The target was YhcJ, an uncharacterized lipoprotein from Bacillus subtilis, possibly represented here by a single domain.

Target sequence: CSPSAEHESIKIGIAESDGAIWNYIAQKAEEAGLDIQLIPFSDYAESDIALANKEIDANAFQTISYFQSFTEKYKLNLAPLGTTYITPMGIYSKRYERIRDISRGAVVSVPDKAFDFGRALTVLQEAGLLTLKNGFNGTGSVDMIKDNPRHLKLKAVRQQDAVSGADVFVMKPSEAKKAGLNPKKHTLKSGGLMSEEEMNLIVVRAEDQDREALQTILELYQADDTAAFIEKEYQGDLVPAFLPLKRLSDWKNEFEH

The binding site consisted of two helical stretches and their adjoining loops, and the starting design was a helical minibinder of 63 residues.

Starting sequence: MLEELRNADSEDALIDAYLELRKRARESGGSFDFSIDDFLFEAEQRGIDNDDIMEKLIERAQQ

Structure prediction before any mutation:
Amino acid sequence: CSPSAEHESIKIGIAESDGAIWNYIAQKAEEAGLDIQLIPFSDYAESDIALANKEIDANAFQTISYFQSFTEKYKLNLAPLGTTYITPMGIYSKRYERIRDISRGAVVSVPDKAFDFGRALTVLQEAGLLTLKNGFNGTGSVDMIKDNPRHLKLKAVRQQDAVSGADVFVMKPSEAKKAGLNPKKHTLKSGGLMSEEEMNLIVVRAEDQDREALQTILELYQADDTAAFIEKEYQGDLVPAFLPLKRLSDWKNEFEH
Amino acid sequence: MLEELRNADSEDALIDAYLELRKRARESGGSFDFSIDDFLFEAEQRGIDNDDIMEKLIERAQQ
């Protein structure tokens, strides 16, 4: 029998889409004497405010780029605990063989769900197809497009409508596969693991970086069995991506704007 | 609950009211029935720049 008085309570802010991962982690954490309470958020600024205001102990915040943008702008005393995953999203077409071949006025389908839409805008910018306004942090609407030199017509659609009405499709790998796309023939830009600033983070208050309970939670998250769980549960739509914090610090020097 | 935001008579009072509402929600263990958008709306009605008030909100929260 574990003494009940020794369980430490940890509140973690999450996105609802991450619930399966965090339920898995919470079960493992209980064996380590930690009682994880999951607090869902639909607005990442509110999650960072909650963390700063000591309402929660950590959040599984969006990307490194969002964290950098938000903390620099508002002088937040928050720190990364460790990386978690990326959300690959590729650019596909049955009409074009290369990005540079995409015609002016081409119809580009993008996901209609808010976080997937923002991710798709990032992917289109990385491909050189458009530019985004200063202050874009992975969230927003078409209002965040600065330049669209090819006059692409973005259509926010459900995944089942992505291919039939468009020339170019920005999709998660599993959705592209379900749509019958052949990755060898139809991929214009892979959604690969290469951009470190696209990785998601667990974020804590700076004063808590060395807090043993939080370090234990990070270790549970980054364990091989957790990586296997994510790969099975999400089928490539989330891919584990664990980098040392030292490399995380170095990214600021490479991506200054 | 939103009435406390609407009745705030200064920028500092608005920030204090919002942080107090969040504290009460946290202590009750429930989800919020108000949002950062409600706070920013009240700031906008008073002609306060959203970035300025966000910076001050965050400074206050970190104290």
């Amino acid at each position: 029998c574990s003494p009940s008085a020794e369980h430490e309570s940890i509140k973690i802010g999450i996105a609802e889409s991450d619930g399966a991962i965090w339920n898995y982690i919470a079960q493992k954490a209980e064996e380590a004497g930690l009682d994880i309470q999951l607090i869902p958020f639909s607005d990442y600024a509110e999650s960072d405010i909650a963390l700063a205001n000591k309402e929660i102990d950590a959040n599984a915040f969006q990307t490194i780029s969002y964290f950098q943008s938000f903390t620099e702008k508002y002088k937040l005393n928050l720190a990364p605990l460790g990386t978690t995953y990326i959300t690959p999203m590729g650019i596909y077409s049955k009409r074009y063989e290369r990005i540079r071949d995409i015609s002016r006025g081409a119809v580009v389908s993008v996901p209609d769900k808010a976080f997937d839409f923002g991710r798709a805008l990032t992917v289109l910018q990385e491909a050189g197809l458009l530019t985004l306004k200063n202050g874009f942090n992975g969230t927003g609407s078409v209002d965040m497009i600065k330049d669209n030199p090819r006059h692409l017509k973005l259509k926010a659609v459900r995944q089942q409508d992505a291919v039939s009405g468009a020339d170019v499709f920005v999709m998660k790998p599993s959705e592209a596969k379900k749509a019958g796309l052949n990755p060898k023939k139809h991929t214009l830009k892979s959604g690969g693991l290469m951009s470190e600033e696209e990785m998601n983070l667990i974020v804590v208050r700076a004063e808590d970086q060395d807090r043993e309970a939080l370090q234990t939670i990070l270790e549970l998250y980054q364990a091989d069995d957790t990586a296997a769980f994510i790969e099975k549960e999400y089928q490539g739509d989330l891919v584990p991506a664990f980098l040392p914090l030292k490399r995380l610090s170095d990214w600021k020097n490479e991506f200054e704007h | 609950m939103l009435e406390e935001l609407r009745n705030a008579d200064s920028e500092d009072a608005l920030i204090d009211a919002y942080l107090e509402l969040r504290k009460r929600a946290r202590e009750s263990g429930g989800s919020f029935d108000f949002s950062i958008d409600d706070f920013l709306f009240e700031a906008e009605q008073r002609g306060i720049d959203n970035d300025d008030i966000m910076e001050k909100l965050i400074e206050r929260a970190q104290q």

The site had a hydrophobic patch made of target Ile49, Ala52, Phe70, Tyr74 and Leu76. Around it lay acidic Asp43, Glu46 and Glu55, polar Asn53 and Asn77, and basic Lys73 and Lys75. The binder set helix 4 against the patch, while helices 2 and 3 faced the acidic residues.

All structures and outcomes here were computed by predicting the complex and rating its interface, and none was measured. Each variant was compared with the reference, meaning the best design so far, which at first was the starting sequence.

## Variant 1: R26Q and M54I

With R26Q and M54I, the binder was predicted to bind far more weakly. Arg26, on helix 2, had formed a salt bridge with target Glu55 and a hydrogen bond to the Asn53 backbone. Met54, on helix 4, had rested against target Ile49, Phe70 and Tyr74. No reliable complex emerged, and this variant could not separate the two effects.

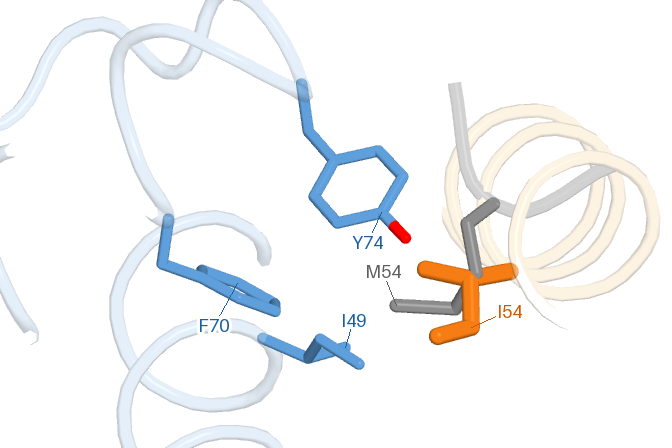
M54I beside target Ile49, Phe70 and Tyr74, with the old side chain in gray, the new one in orange and target residues in blue. Here and below, any dashes link polar atoms that lie close in one sampled model; some don't hold up in repeat predictions, and the text doesn't count them.

## Variant 2: M54I

M54I alone was predicted to be severely damaging, and the binder could not be placed with confidence. Isoleucine is hydrophobic like methionine, but shorter and branched near the backbone. It may have covered less of target Ile49, Phe70 and Tyr74 than the starting interface could afford.

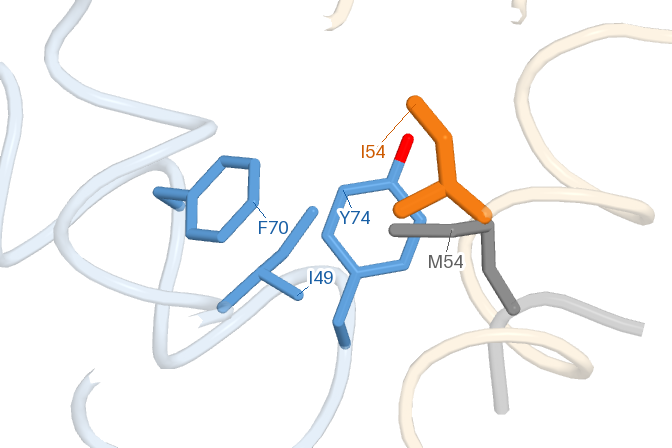
M54I with target Ile49, Phe70 and Tyr74.

## Variant 3: R22Y

R22Y, on helix 2, was predicted to be tolerated, leaving binding about the same. Arginine had made a salt bridge with target Glu55 and a hydrogen bond to the Glu46 backbone. Tyrosine instead hydrogen-bonded to Glu55 and lay against it and Phe41. Binder Arg26 also reached target Phe41, while Ile58 replaced Ile36 and Met54 on target Ile49. Gains and losses apparently balanced, and the mutation was not kept.

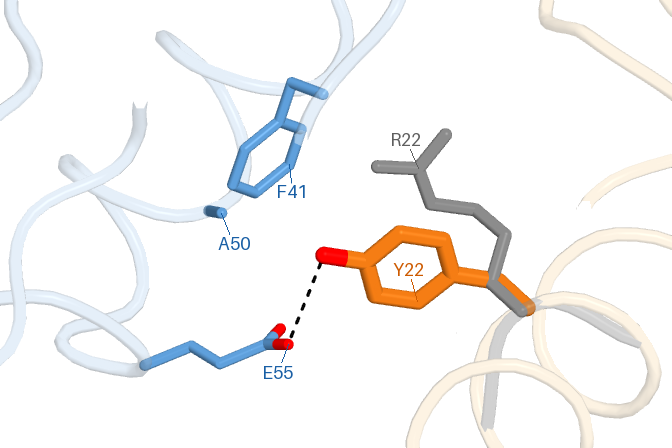
R22Y near target Phe41, Ala50 and Glu55, with the old binder overlaid on the new pose.

## Variant 4: F32Y and D51R

The variant carrying F32Y and D51R was predicted to bind more weakly. Asp51, on helix 4, had paired with target Lys73 and hydrogen-bonded to Tyr74. Arginine bonded to the Lys73 backbone but brought positive charge close to Lys75. In a binder loop, Tyr32 reached target Phe41, and the whole pose shifted. Charge reversal beside two lysines was a plausible cause, although neither mutation was tested alone.

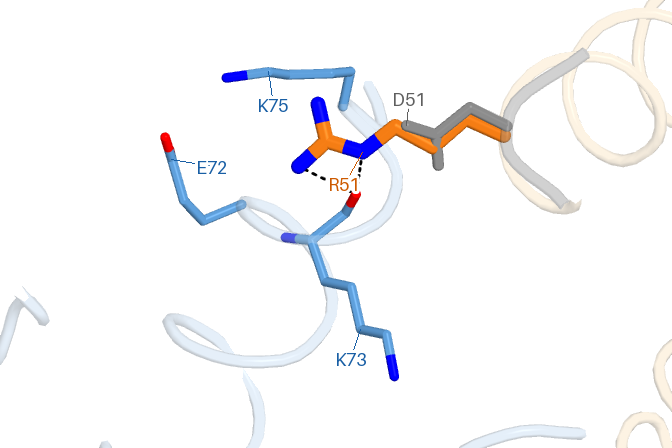
D51R near target Glu72, Lys73 and Lys75, with the old binder overlaid on the new pose.

## Variant 5: I58N

I58N was predicted to be highly damaging. Ile58, on helix 4, had sat against target Phe70, Tyr74 and Leu76, and its replacement gave no dependable bound structure. An amide is costly to bury without hydrogen-bond partners, which probably made asparagine a poor match for this patch.

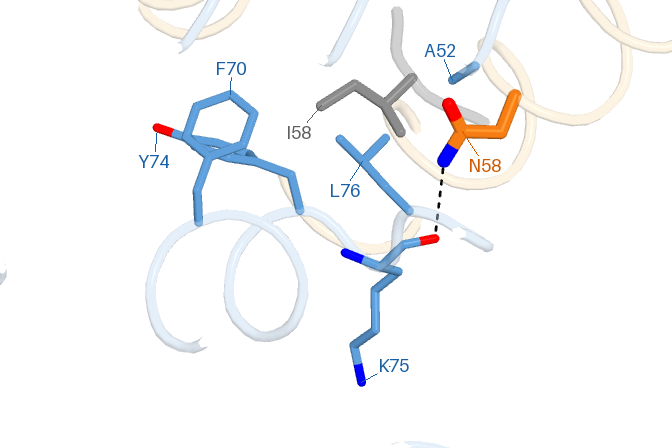
I58N among target Ala52, Phe70, Tyr74, Lys75 and Leu76.

## Variant 6: Q62A

After Q62A, the binder was predicted to bind much more weakly. Near the end of helix 4, Gln62 had touched target Ala52, Leu76 and Asn77 and hydrogen-bonded to the backbones of Lys75 and Asn77. A methyl side chain cannot make those bonds, which may explain why no convincing pose remained.

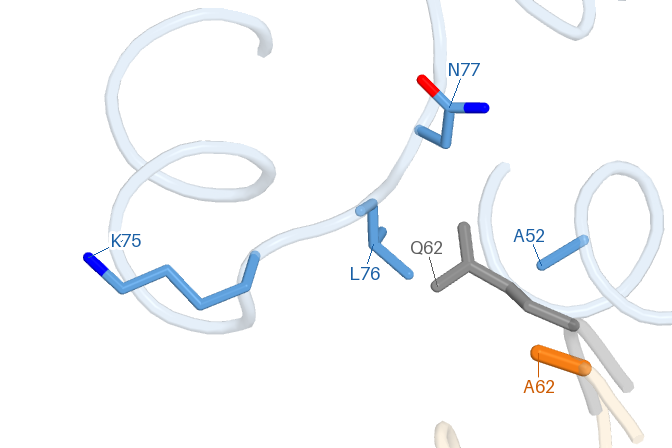
Q62A with target Ala52, Lys75, Leu76 and Asn77.

## Variant 7: R26N and M54K

Together, R26N and M54K were predicted to be very damaging, leaving the binder's placement uncertain. Asparagine could not preserve the salt bridge to target Glu55, and lysine put a charge where methionine had met target Ile49, Phe70 and Tyr74. Burying that charge seemed a likely penalty, but its share was not isolated.

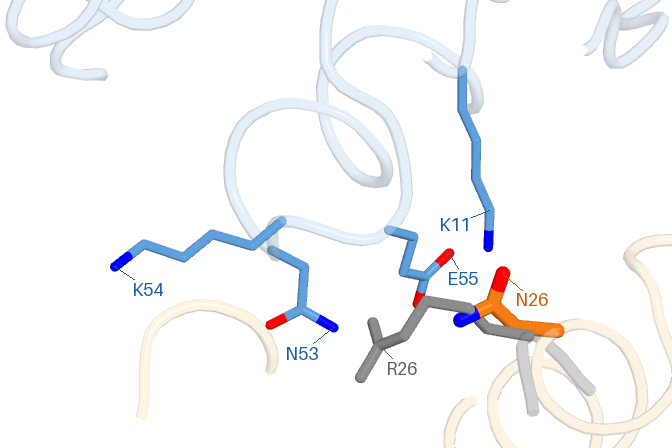
R26N with target Lys11, Asn53, Lys54 and Glu55.

## Variant 8: A61Q

The A61Q variant was predicted to bind far more weakly. Ala61, on helix 4, had fitted against target Asn53. A long polar side chain may have been hard to accommodate there, though there was no trustworthy complex in which to check.

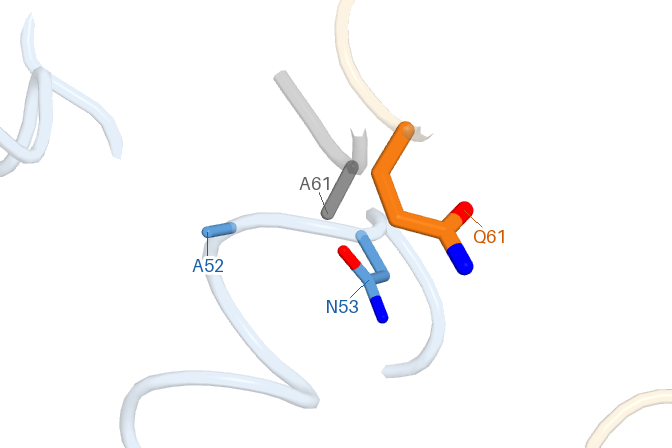
A61Q beside target Ala52 and Asn53.

## Variant 9: R26K and Q62D

Combining R26K with Q62D was predicted to be strongly damaging, and no clear binding mode survived. Lysine retained the positive charge that had faced target Glu55. Aspartate, however, is shorter than glutamine and lacks its hydrogen-bond donor, so it may have lost the bonds to the target backbone at Lys75 and Asn77. That reading agreed with Q62A without clearing R26K.

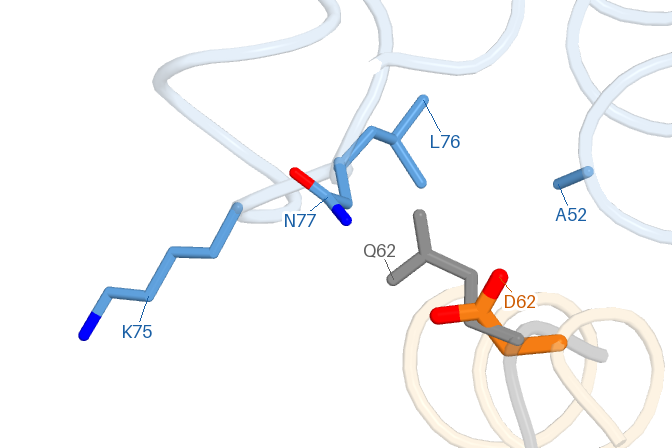
Q62D with target Ala52, Lys75, Leu76 and Asn77.

## Variant 10: M54I and A61V

With M54I and A61V, the binder was predicted to bind more tightly, and it became the reference. Ile54 touched only target Tyr74, but Val61 contacted target Ala52 as well as Asn53. Binder Leu57 picked up target Ile49, while Gln62 lost its contact with Ala52.

This variant differed from variant 2 only by A61V, so valine accounted for the recovery when Ile54 was present. Its modest extra hydrophobic bulk may have seated helix 4 so that methionine's reach was no longer needed.

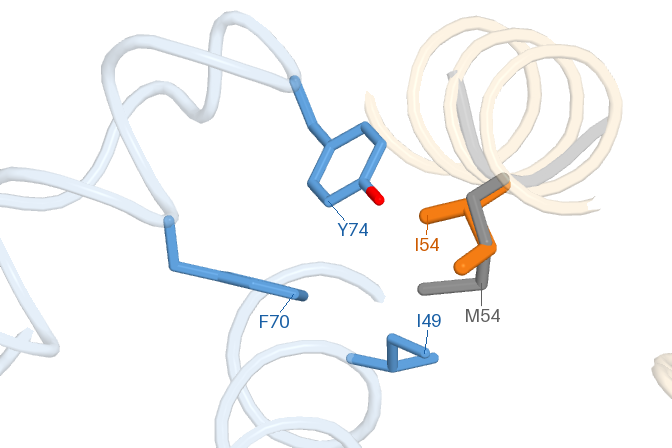
M54I alongside target Ile49, Phe70 and Tyr74.

## Variant 11: N50R and I54M

N50R with the reversion I54M was predicted to be tolerated, with no real change, so the reference stayed. Binder position 50 made no lasting contact as either residue. Met54 regained target Ile49, but binder Leu57 let go of it and Ile58 lost target Phe70. With Val61 present, either hydrophobic residue seemed workable at position 54.

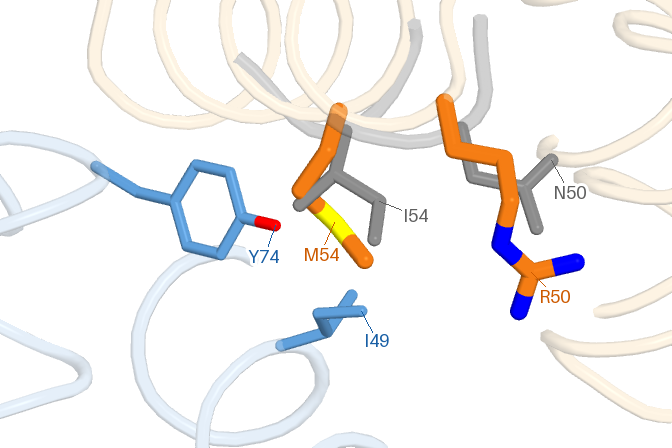
I54M and N50R with target Ile49 and Tyr74.

## Variant 12: L19T and R22H

The helix 2 pair L19T and R22H was predicted to be severely damaging. In the reference, Arg22 formed salt bridges with target Glu46 and Glu55. Histidine touched Ala50 and hydrogen-bonded to Glu55, but made neither bridge. Binder Leu19 had only grazed target Asn53, and threonine held no steady contact. Losing the charge pairs may have hurt, although R22Y had earlier done without them and L19T could have contributed.

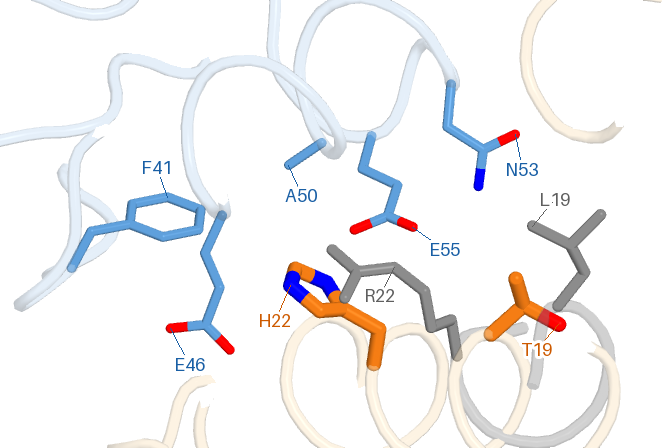
R22H and L19T with target Phe41, Glu46, Ala50, Asn53 and Glu55.

## Variant 13: I58L

I58L gave a binder predicted to bind more weakly. Leucine kept target Phe70, Tyr74 and Leu76 and also touched Ile49, while binder Asp37 no longer sat near the like-charged target Asp43. These changes looked harmless or helpful, so the contacts did not explain the result.

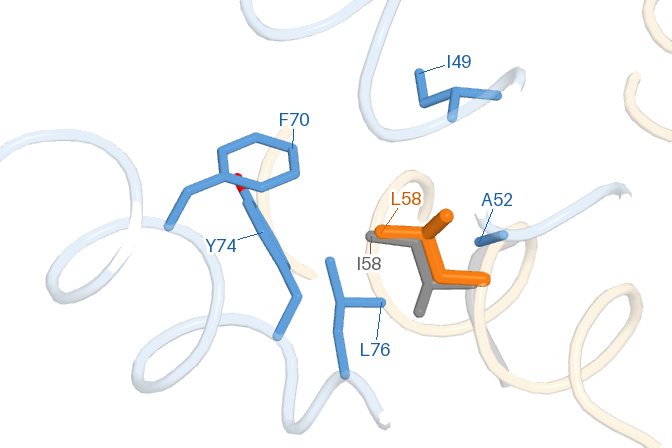
I58L among target Ile49, Ala52, Phe70, Tyr74 and Leu76.

## Variant 14: R22K and I36D

R22K plus I36D was predicted to be very damaging, with no credible docked arrangement. Ile36, on helix 3, had leaned on target Glu46 and Ile49 and bonded to Glu46 through its backbone. Aspartate there would put a negative charge beside an acidic surface, while lysine at 22 might span target Glu46 and Glu55 less well than arginine. Either could have been responsible.

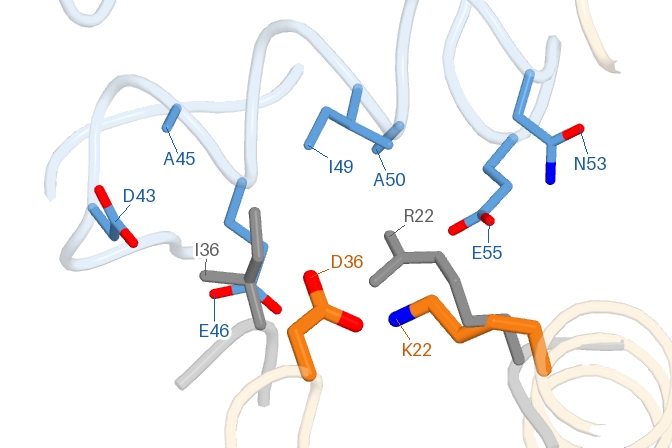
I36D and R22K with target residues including Asp43, Glu46, Ile49 and Glu55.

## Variant 15: R26Q

On its own, R26Q was predicted to be advantageous, and it joined M54I and A61V in the reference. Glutamine stayed against target Glu55 without arginine's salt bridge, and binder Ile36 lost contact with target Ile49. The bridge was evidently dispensable in this background, but the contacts offered no clear reason for the gain.

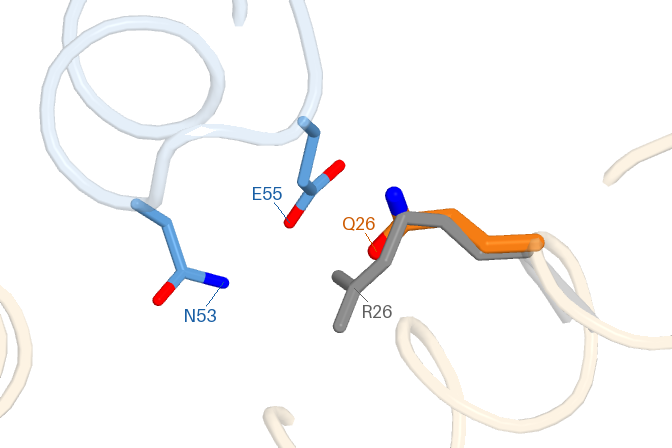
R26Q beside target Asn53 and Glu55.

## Variant 16: I58A

The I58A variant was predicted to bind more tightly and was carried forward. In this comparison, isoleucine had contacted target Ile49, Phe70, Tyr74 and Leu76, whereas alanine kept only Leu76. Elsewhere, binder Ile54 gained target Phe70 and Ile36 gained target Ala45.

A smaller side chain may have let its neighbors settle against the target. Unlike asparagine, alanine brought no polar group into the patch, and unlike leucine, it freed space, although those mutations were tried in earlier backgrounds.

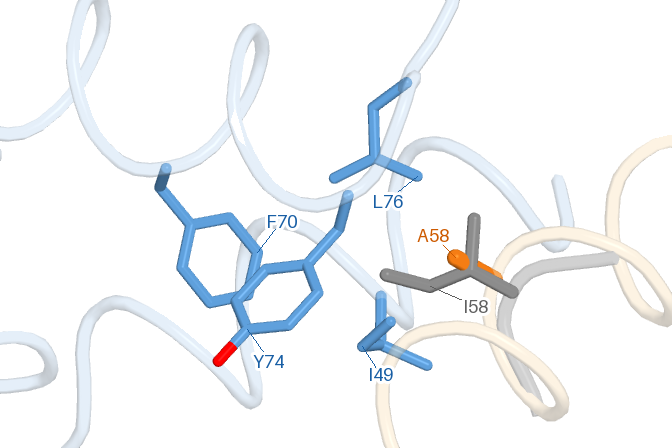
I58A with target Ile49, Phe70, Tyr74 and Leu76.

## Variant 17: L19M

L19M was predicted to be damaging. Both side chains merely brushed target Asn53, and the only new contact was between binder Ile36 and target Asp43. That did little to explain the loss, which might instead have reflected how helix 2 packed within the binder.

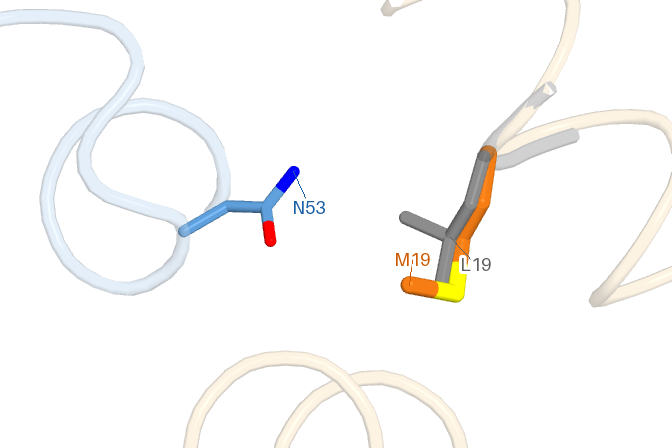
L19M near target Asn53.

## Variant 18: Y18Q and F32L

With Y18Q and F32L, the binder was predicted to bind more weakly. Tyr18, on helix 2, and Phe32, in a loop, had made only glancing contact with target Glu46 and Glu55, respectively, and neither replacement engaged the target steadily. Binder Ile36 lost target Ala45 and Ile54 lost target Phe70, suggesting that one or both aromatic residues had supported the interface indirectly.

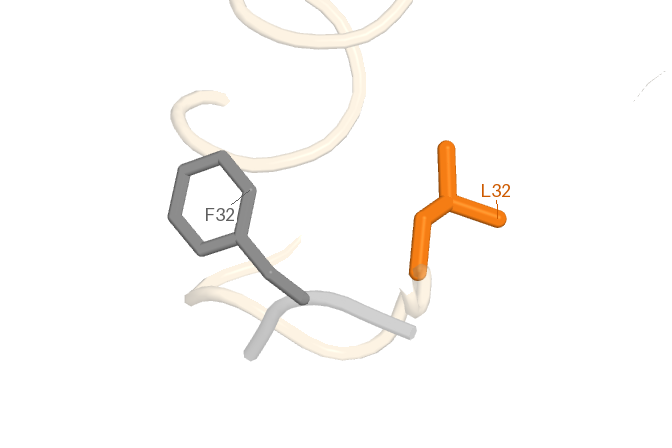
F32L with the old binder overlaid on the new pose and no target residue close enough to draw.

## The resulting design and what the target favored

The best design was variant 16, carrying R26Q, M54I, I58A and A61V. It was predicted to bind far more tightly than the starting design, with a confidently modelled interface.

Final sequence: MLEELRNADSEDALIDAYLELRKRAQESGGSFDFSIDDFLFEAEQRGIDNDDIIEKLAERVQQ

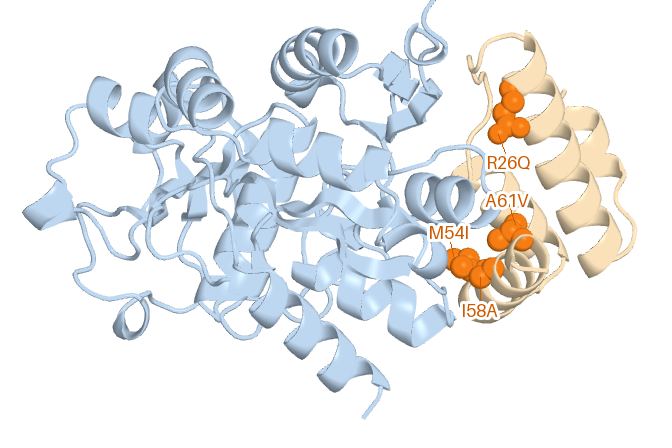
The final complex, with the target in pale blue, the binder in pale orange and side chains that differ from the start as orange spheres.

The predictions favored a nonpolar face on binder helix 4 with well-matched side-chain sizes: Ile54 on target Phe70 and Tyr74, Leu57 on Ile49, a small Ala58 on Leu76, and Val61 on Ala52 and Asn53. These positions were best judged together, since M54I was damaging alone but acceptable beside valine.

Around that face, the favored design kept Asp51 paired with target Lys73, Gln62 bonded to the target backbone at Lys75 and Asn77, and Arg22 bridging target Glu46 and Glu55. Hydrophobic Ile36 rested on target Ala45 and Glu46, and neutral glutamine was preferred to arginine at binder position 26.

The predictions argued against polar replacements at binder positions 58 and 61, leucine at 58, and shortening Gln62. Less certainly, because the mutations came in pairs, they disfavored positive charge at 51 or 54 and negative charge at 36. They also supported keeping Leu19 and the aromatic pair Tyr18 and Phe32, even though these hardly met the target.